Engineer: The target is a nucleotidyltransferase domain-containing protein from Olsenella sp. YH-ols2217, possibly just one domain of it: MVLTIDRITQAVHSACRGRPVSAAFLFGSYARGEATAESDVDLRIECTGCYRFSDVLDIQEALERELGLSVDVLSKPKRLMAPEFRAALDRDERLICVTQ

The starting antibody Fv, numbered sequentially along its heavy (H:) and light (L:) chains, is: VH: QVQLVQSGGEVKKPGASVKVSCKASGYPPTKLELSWVRQAPGQGLEWMGWISAKYDLTNYEQKFQGRVTMTTDTSTGTAYMELRSLTSDDTAVYYCARPLPRSVGSLFSSPLDVWGQGTTVTVSS VL: DIQLTQSPDSLAVSLGERATINCKSSQSLRYEGKEDDVLAWYQQKPGQPPKLLIYWASTRASGVPDRFSGSGSGTDFTLTISSLQAEDVAVYYCQQSYTDYLTFGGGTKVDIK

Structure prediction before any mutation:
Amino acid sequence: MVLTIDRITQAVHSACRGRPVSAAFLFGSYARGEATAESDVDLRIECTGCYRFSDVLDIQEALERELGLSVDVLSKPKRLMAPEFRAALDRDERLICVTQ
Amino acid sequence: QVQLVQSGGEVKKPGASVKVSCKASGYPPTKLELSWVRQAPGQGLEWMGWISAKYDLTNYEQKFQGRVTMTTDTSTGTAYMELRSLTSDDTAVYYCARPLPRSVGSLFSSPLDVWGQGTTVTVSS
Amino acid sequence: DIQLTQSPDSLAVSLGERATINCKSSQSLRYEGKEDDVLAWYQQKPGQPPKLLIYWASTRASGVPDRFSGSGSGTDFTLTISSLQAEDVAVYYCQQSYTDYLTFGGGTKVDIK
């Protein structure tokens, strides 16, 4: 019910392959080591070049299918986020995937 | 199916406070995320702020900073919006609204796809 | 602070004819690197809460009839009702979510001529 970080990382690497993603970060309760059976997997992605919101939805759906639990994927630039949310990301987030 | 049911209308005097409730059903209470939007008679929509129980965060429109408090009770799945120091300019219908759950790119900048029925607050002397 | 200006303030359109509503943003609603714009359209009938019609500038929400379409990009956006029906009498609002501080346009009232 609670996934390991390694399992999440493996799925994210698979889901990012061949897509316009330059980096993916884990945040939220999984990144803090506080996840429960009810926790979402929270991801923030940075994208290369041109992409659409449907590309981000495709990643989210693929991860939900593979991991069997709710996944929230954010693609909004941090500079446009509310200050308190951005501060929480800066404190907690953990790089788990880079493009290659 | 997500539904938002709000508390009933209220009549208040200038200087008082009002606290509007919004009970969400069909949604995990610990993940409750809502925006509050108001509409004065004959006027357009005005966003007031959002709250996330999931991230334990609030974000208020500048106009309402210091006068508004948004909270959640995760045991009941109920959100509250309290507006203080009321004036006649605060007479409006107050809505809670839920962002589209599958929107990506921003948790709180998502379209508002489920709306409560609205709560009329009238401020008169 | 992103301002949305809708035009016209009101319009009257004959049944079965096209209605066109414009929304102009004070700045681009397109994130760098994205091909989509963060703009939504809502319909509000008297005595009812708003109903989401369009999001991401051109994506129809579930259950919204095909006669509603959104177009435009950057700063200039359009909602089109291709064949106006009696049930489409309402006020229409655009809304941006480019930042975490949402704003709405002033609204456009659509009536039958």

Analyst: All structures and outcomes here are computed predictions, with no experimental test behind them.

Engineer: The first step combines H:p.Tyr55Ile and L:p.Tyr98Asn. What do those tyrosines touch?

Analyst: Target residues take no prefix: H:Tyr55, in CDR-H2, lies against Phe27 and Phe85 and hydrogen-bonds to Asp42, while L:Tyr98, in CDR-L3, rests on Leu80. The variant is a far poorer predicted binder, and we drop it. Its position on the target is too uncertain to read contacts from. Losing aromatic packing and a hydrogen bond could explain the fall, but either change may be responsible.

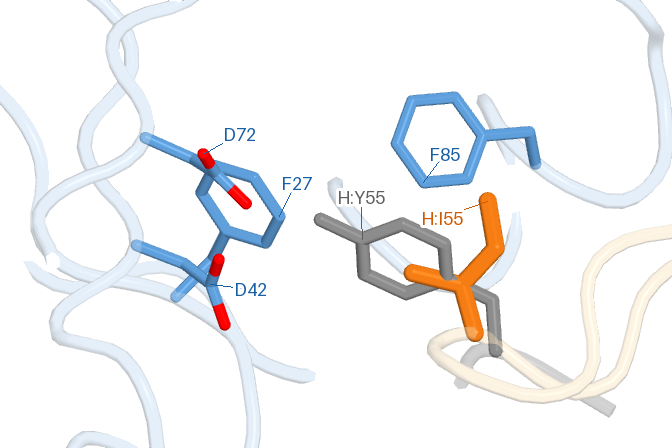
H:p.Tyr55Ile laid onto the earlier pose, with the old side chain gray, the new one orange, and target Phe27, Asp42, Asp72 and Phe85 blue. These views use one predicted model apiece and draw its polar contacts as dashes; the text goes by what most predictions agree on, which may be fewer bonds.

Engineer: What about H:p.Leu57Phe with L:p.Tyr31Phe?

Analyst: H:Leu57, in CDR-H2, touches Glu84 and Phe85; L:Tyr31, in CDR-L1, covers Lys76, Pro77 and Leu80. Predicted affinity holds level, so the starting design stays. Both phenylalanines keep those partners, with H:Phe57 adding Ala82 and L:Phe31 adding Phe53. The tyrosine's hydroxyl appears dispensable.

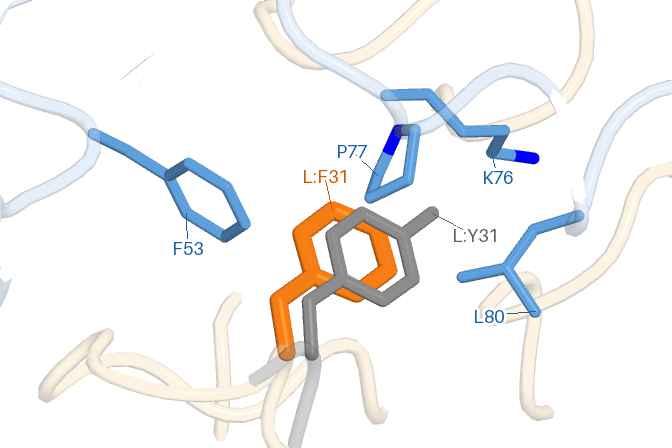
L:p.Tyr31Phe with target Phe53, Lys76, Pro77 and Leu80.

Engineer: And H:p.Leu57Glu together with H:p.Val104Ala?

Analyst: That replaces the same leucine, plus a CDR-H3 valine that meets the helix residues Phe53, Val56 and Leu57. The pair is predicted to be harmless but no help, and isn't kept. H:Glu57 still touches Phe85 but brings a like charge near Glu84. H:Ala104 retains the valine's partners, and the loop backbone gains hydrogen bonds to Ser75 and Val73. These might offset the repulsion.

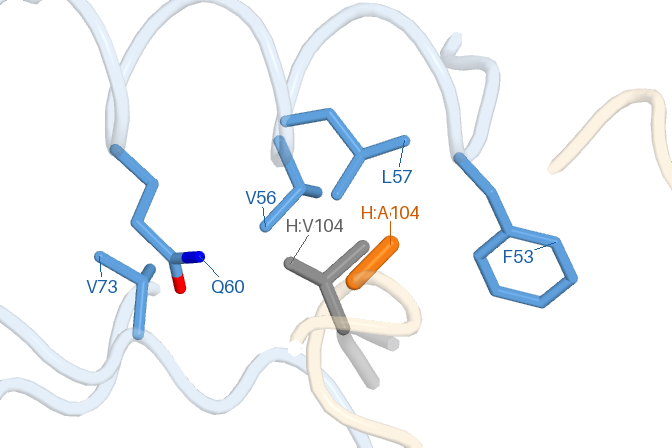
H:p.Val104Ala with target Phe53, Val56, Leu57, Gln60 and Val73.

Engineer: What happens with H:p.Val104Gly and H:p.Leu107Ser?

Analyst: Both are in CDR-H3, where the valine contacts that helix and the leucine leans on Leu74 and Phe85. Predicted affinity rises, making this the best design so far. H:Gly104 gives up the helix packing and makes a backbone hydrogen bond to Ser75, while H:Ser107 only grazes Leu74. Less bulk somewhere in this loop may let it settle better against the target, though this step can't say which change matters.

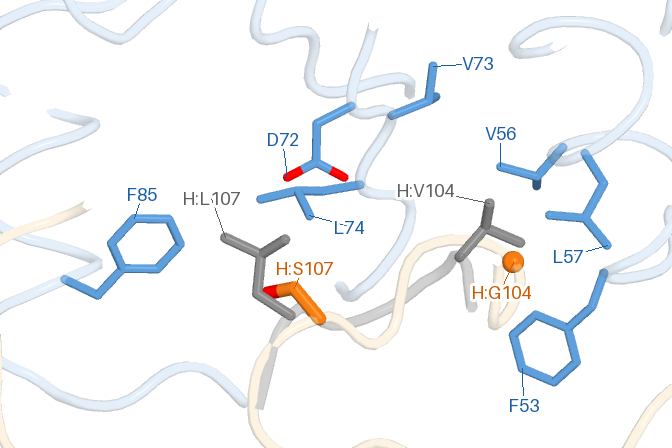
H:p.Val104Gly and H:p.Leu107Ser with target Phe53, Val56, Leu57, Asp72, Val73, Leu74 and Phe85.

Engineer: Building on that, how does L:p.Lys34Leu fare?

Analyst: This CDR-L1 lysine lies against Tyr51 and Phe53 and hydrogen-bonds to Tyr51 and Ser75. The variant is a better predicted binder and becomes the best design so far. Leucine loses the hydrogen bonds but nestles against Tyr51, Arg52 and Phe53. A nonpolar side chain probably suits the aromatic rings, and it also removes a positive charge from the neighborhood of Arg52.

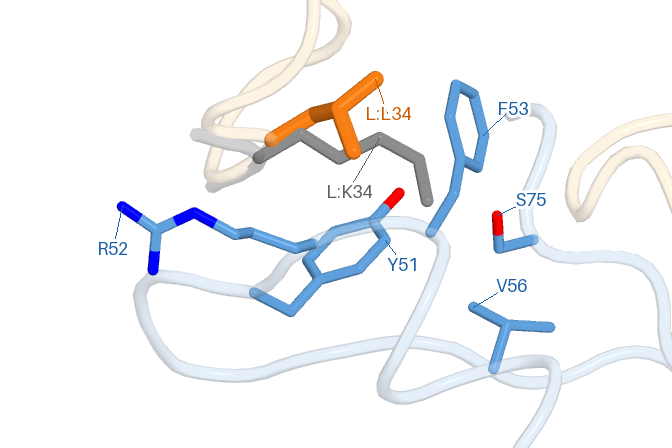
L:p.Lys34Leu with target Tyr51, Arg52, Phe53, Val56 and Ser75.

Engineer: What does L:p.Tyr101Phe do?

Analyst: The tyrosine, in CDR-L3, sits against Pro83. Removing its hydroxyl is predicted to be neutral, so we leave the change out. Phenylalanine holds the same contact, suggesting the ring is enough. Elsewhere, H:Arg102 loses its salt bridge to Glu61 with no evident net cost.

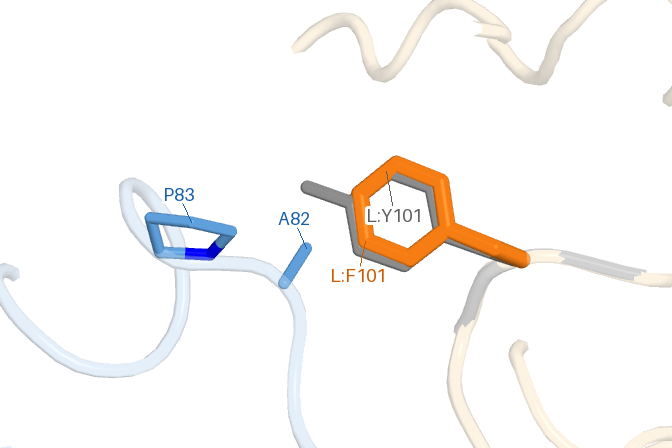
L:p.Tyr101Phe with target Ala82 and Pro83.

Engineer: And L:p.Ser97Gln, in the same loop?

Analyst: The serine hydrogen-bonds to Lys76 through its backbone. Predicted affinity is essentially unchanged, and serine stays. Glutamine makes the same bond, as one would expect when the side chain takes no part in it.

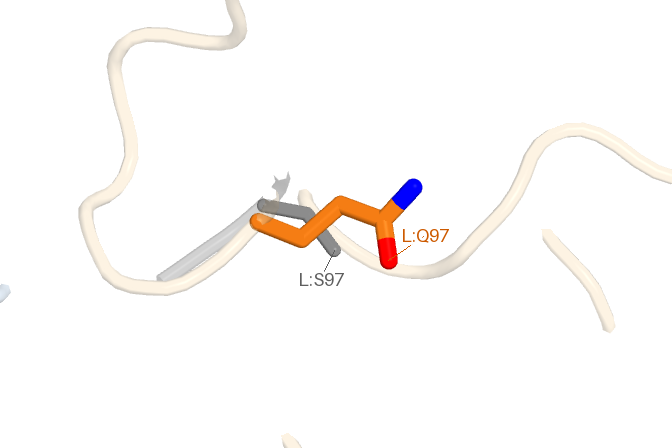
L:p.Ser97Gln, with no target residue close enough to draw.

Engineer: How about H:p.Pro28Asn with H:p.Asp56Gly?

Analyst: These sit in CDR-H1 and CDR-H2 respectively, and neither has a lasting contact with the target. The result is an equally good predicted binder, which we don't adopt. The replacements also stay clear of the target, which probably explains it. H:Gly105 gains a backbone hydrogen bond to Ser75 without apparent benefit.

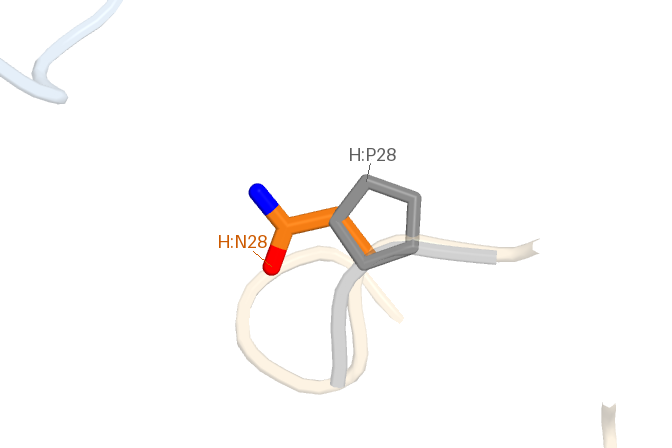
H:p.Pro28Asn, with no target residue within drawing range.

Engineer: Suppose H:p.Asp56Gly is paired with H:p.Pro29Ser instead?

Analyst: That neighboring proline likewise makes no steady contact. Predicted affinity hardly moves, and neither change is kept. Both new residues remain off the interface. The bridge from H:Arg102 to Glu61 drops out again, so it looks marginal.

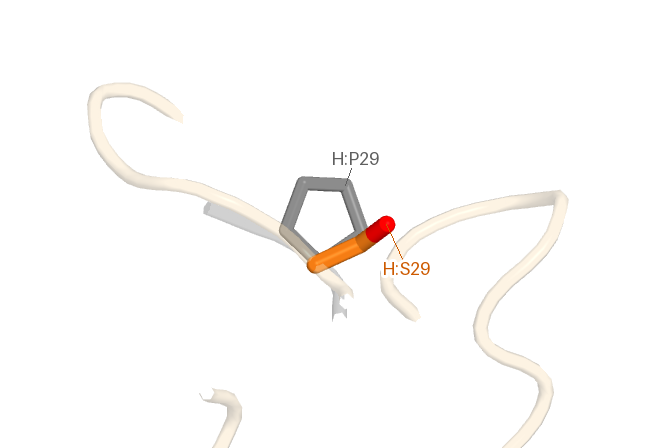
H:p.Pro29Ser, with no target residue near enough to show.

Engineer: And H:p.Pro29Ser alone?

Analyst: Replacing just that noncontacting proline is predicted to be harmless, with no gain to carry forward. Serine doesn't engage the target, while H:Phe108 picks up Leu74 and the Glu61 bridge lapses. Proline's rigidity seems unnecessary here.

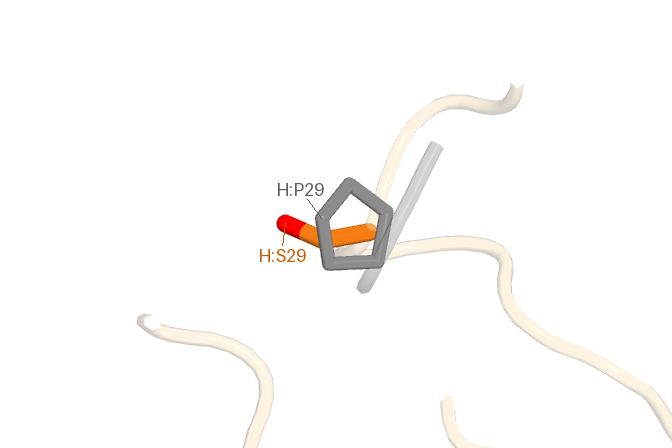
H:p.Pro29Ser as a single change, with no target residue close enough to draw.

Engineer: What if H:p.Leu57Phe comes with H:p.Arg102Lys?

Analyst: The leucine touches Glu84 and Phe85, and the CDR-H3 arginine forms salt bridges with Glu61 and Glu64. Predicted affinity stays about the same, so the best design so far stands. H:Phe57 again adds Ala82, and H:Lys102 pairs with Glu64 only. A positive charge reaching Glu64 may be all this acidic stretch of helix needs.

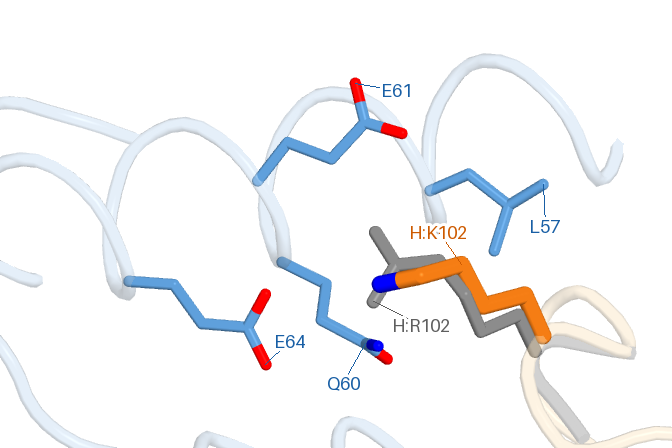
H:p.Arg102Lys with target Leu57, Gln60, Glu61 and Glu64.

Engineer: Next door, what about H:p.Ser103Val?

Analyst: The serine just brushes Phe53 and Leu57. This change is predicted to be neither helpful nor harmful, and is set aside. Valine makes the same glancing contact, probably too little for its hydrophobicity to count. The Glu61 bridge is again absent.

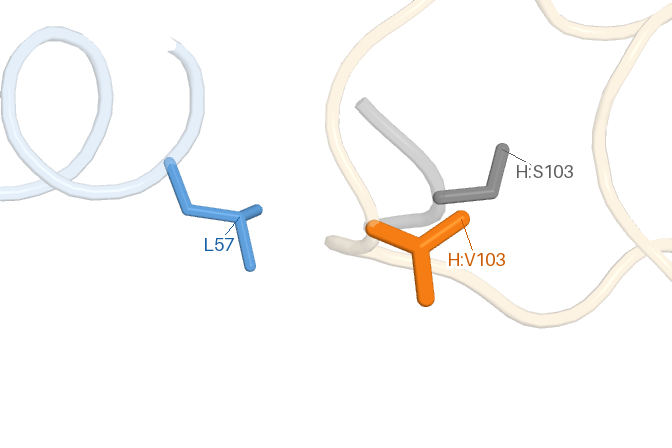
H:p.Ser103Val with target Leu57.

Engineer: How do H:p.Arg102Ser and L:p.Asp36Thr do together?

Analyst: The arginine pairs with Glu61 and Glu64. The aspartate, in CDR-L1, lies against Arg52 and Phe53 and hydrogen-bonds to the Phe53 backbone. Predicted affinity falls, and we keep both originals. H:Ser102 loses the salt bridges and only skims Leu57 and Gln60; L:Thr36 retains just the packing against Phe53. A new salt bridge from L:Glu32 to Arg79 and a backbone bond from H:Gly105 to Ser75 don't compensate. Each change removes a charge complementary to its surroundings, so either could account for the loss.

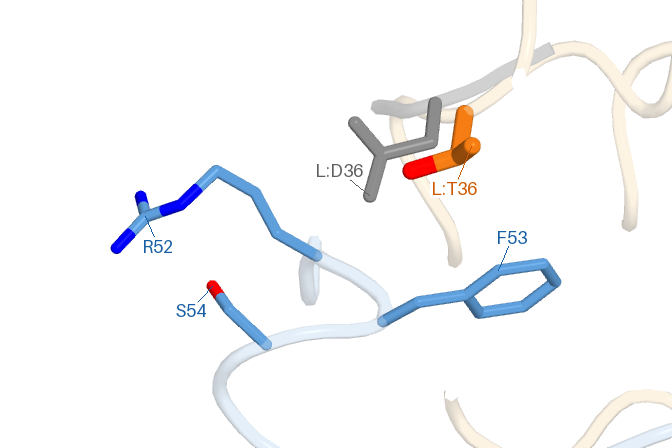
L:p.Asp36Thr with target Arg52, Phe53 and Ser54.

Engineer: What comes of H:p.Ser106Gly plus L:p.Thr99Phe?

Analyst: Both residues meet Lys76, the CDR-H3 serine by packing and the CDR-L3 threonine by a backbone hydrogen bond. The variant is a comparable predicted binder and isn't retained. H:Gly106 only grazes Leu74, while L:Phe99 keeps the bond and reaches Leu80. L:Tyr98 gains a backbone bond to Lys76, but the links from H:Tyr55 to Asp42 and H:Arg102 to Glu61 disappear. Gains and losses may cancel.

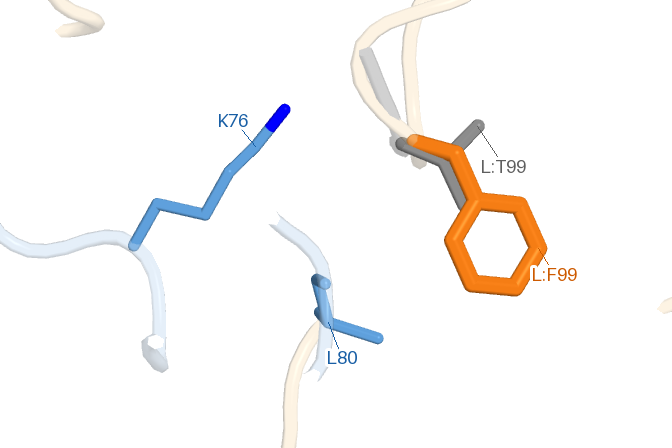
L:p.Thr99Phe with target Lys76 and Leu80.

Engineer: What about reverting with H:p.Gly104Val, alongside L:p.Tyr101Phe?

Analyst: The glycine's backbone bonds to Ser75, and the tyrosine rests on Pro83. Predicted affinity holds steady, so neither change is taken. H:Val104 trades that bond for contact with Val56 and Leu57, L:Phe101 stays on Pro83, and the Glu61 bridge is lost. Since L:p.Tyr101Phe alone is neutral, glycine seems unnecessary here. That hints that H:p.Leu107Ser supplies the earlier gain, though no step tests it alone.

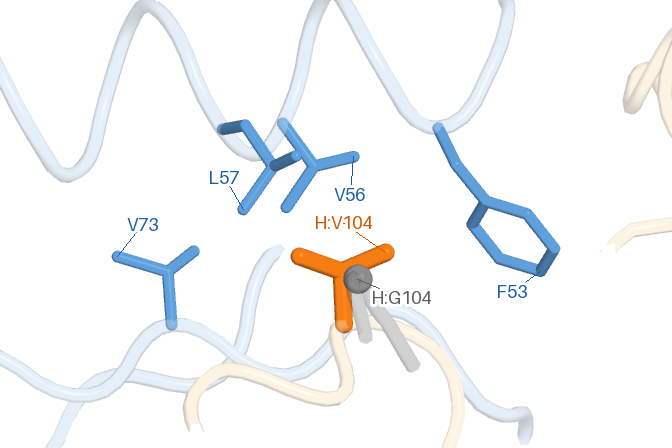
H:p.Gly104Val with target Phe53, Val56, Leu57 and Val73.

Engineer: And H:p.Leu100Ile combined with L:p.Leu34Asp?

Analyst: H:Leu100, in CDR-H3, has no steady target contact, whereas L:Leu34 sits against Tyr51, Arg52 and Phe53. The combination is predicted to be harmful and is discarded. H:Ile100 remains out of contact, and the Glu61 bridge lapses. L:Asp34 touches Tyr51 and Phe53 but forms no salt bridge with Arg52. An unpaired charge against aromatic rings is the likelier cause, although isoleucine could disturb its own loop.

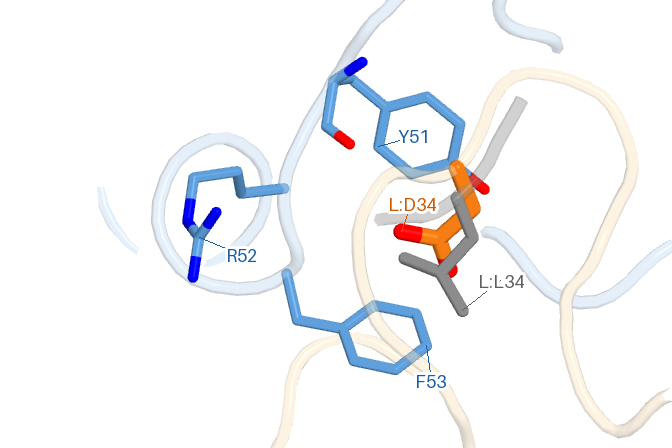
L:p.Leu34Asp with target Tyr51, Arg52 and Phe53.

Engineer: How does L:p.Thr99Phe do by itself?

Analyst: It replaces the threonine whose backbone bonds to Lys76. The change is predicted to be neutral, and threonine stays. Phenylalanine touches Leu80 but this time loses the bond, while L:Tyr98 gains one to Lys76. It looks like an even exchange.

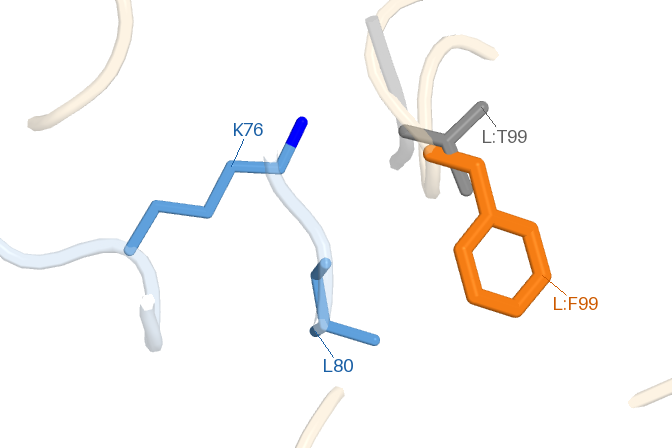
L:p.Thr99Phe as a single change, with target Lys76 and Leu80.

Engineer: Which design is best overall?

Analyst: The one carrying H:p.Val104Gly, H:p.Leu107Ser and L:p.Lys34Leu, a far better predicted binder than the starting design. Its sequence is: VH: QVQLVQSGGEVKKPGASVKVSCKASGYPPTKLELSWVRQAPGQGLEWMGWISAKYDLTNYEQKFQGRVTMTTDTSTGTAYMELRSLTSDDTAVYYCARPLPRSGGSSFSSPLDVWGQGTTVTVSS VL: DIQLTQSPDSLAVSLGERATINCKSSQSLRYEGLEDDVLAWYQQKPGQPPKLLIYWASTRASGVPDRFSGSGSGTDFTLTISSLQAEDVAVYYCQQSYTDYLTFGGGTKVDIK

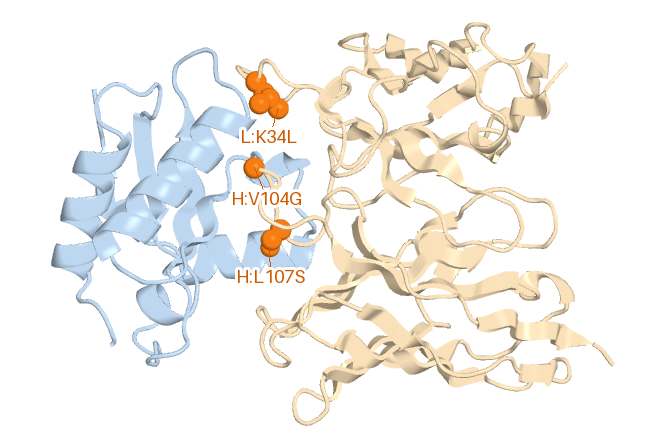
The final complex, with the target pale blue, the binder pale orange and the side chains that differ from the start as orange spheres.

Engineer: So what does this target want from a binder?

Analyst: The predictions favor nonpolar packing around Tyr51 and Phe53, most clearly leucine at position 34 of the light chain, rather than lysine or, probably, aspartate. L:Tyr31 and L:Trp56 add aromatic contact with Phe53. They also favor keeping H:Tyr55 against Phe27 and Phe85 and L:Tyr98 against Leu80, and a small residue like H:Ser107 seems to suit the spot beside Leu74.

In the modelled interface, complementary charges surround this packing. H:Lys31 meets Asp40; H:Lys54 meets Asp40, Asp42 and Asp72; and H:Arg102, or a lysine, meets Glu64. L:Glu35 and L:Asp36 flank Arg52, and L:Asp100 pairs with Lys76, which backbone bonds from both CDR3 loops also hold. Many of these positions go unvaried, so their importance is inferred.

The predictions argue against replacing H:Tyr55 and L:Tyr98 together with nonaromatic residues, or neutralizing both H:Arg102 and L:Asp36. Extra bulk at H:Leu57, H:Ser103 or L:Thr99 brings no predicted gain, nor does changing the noncontacting CDR-H1 prolines.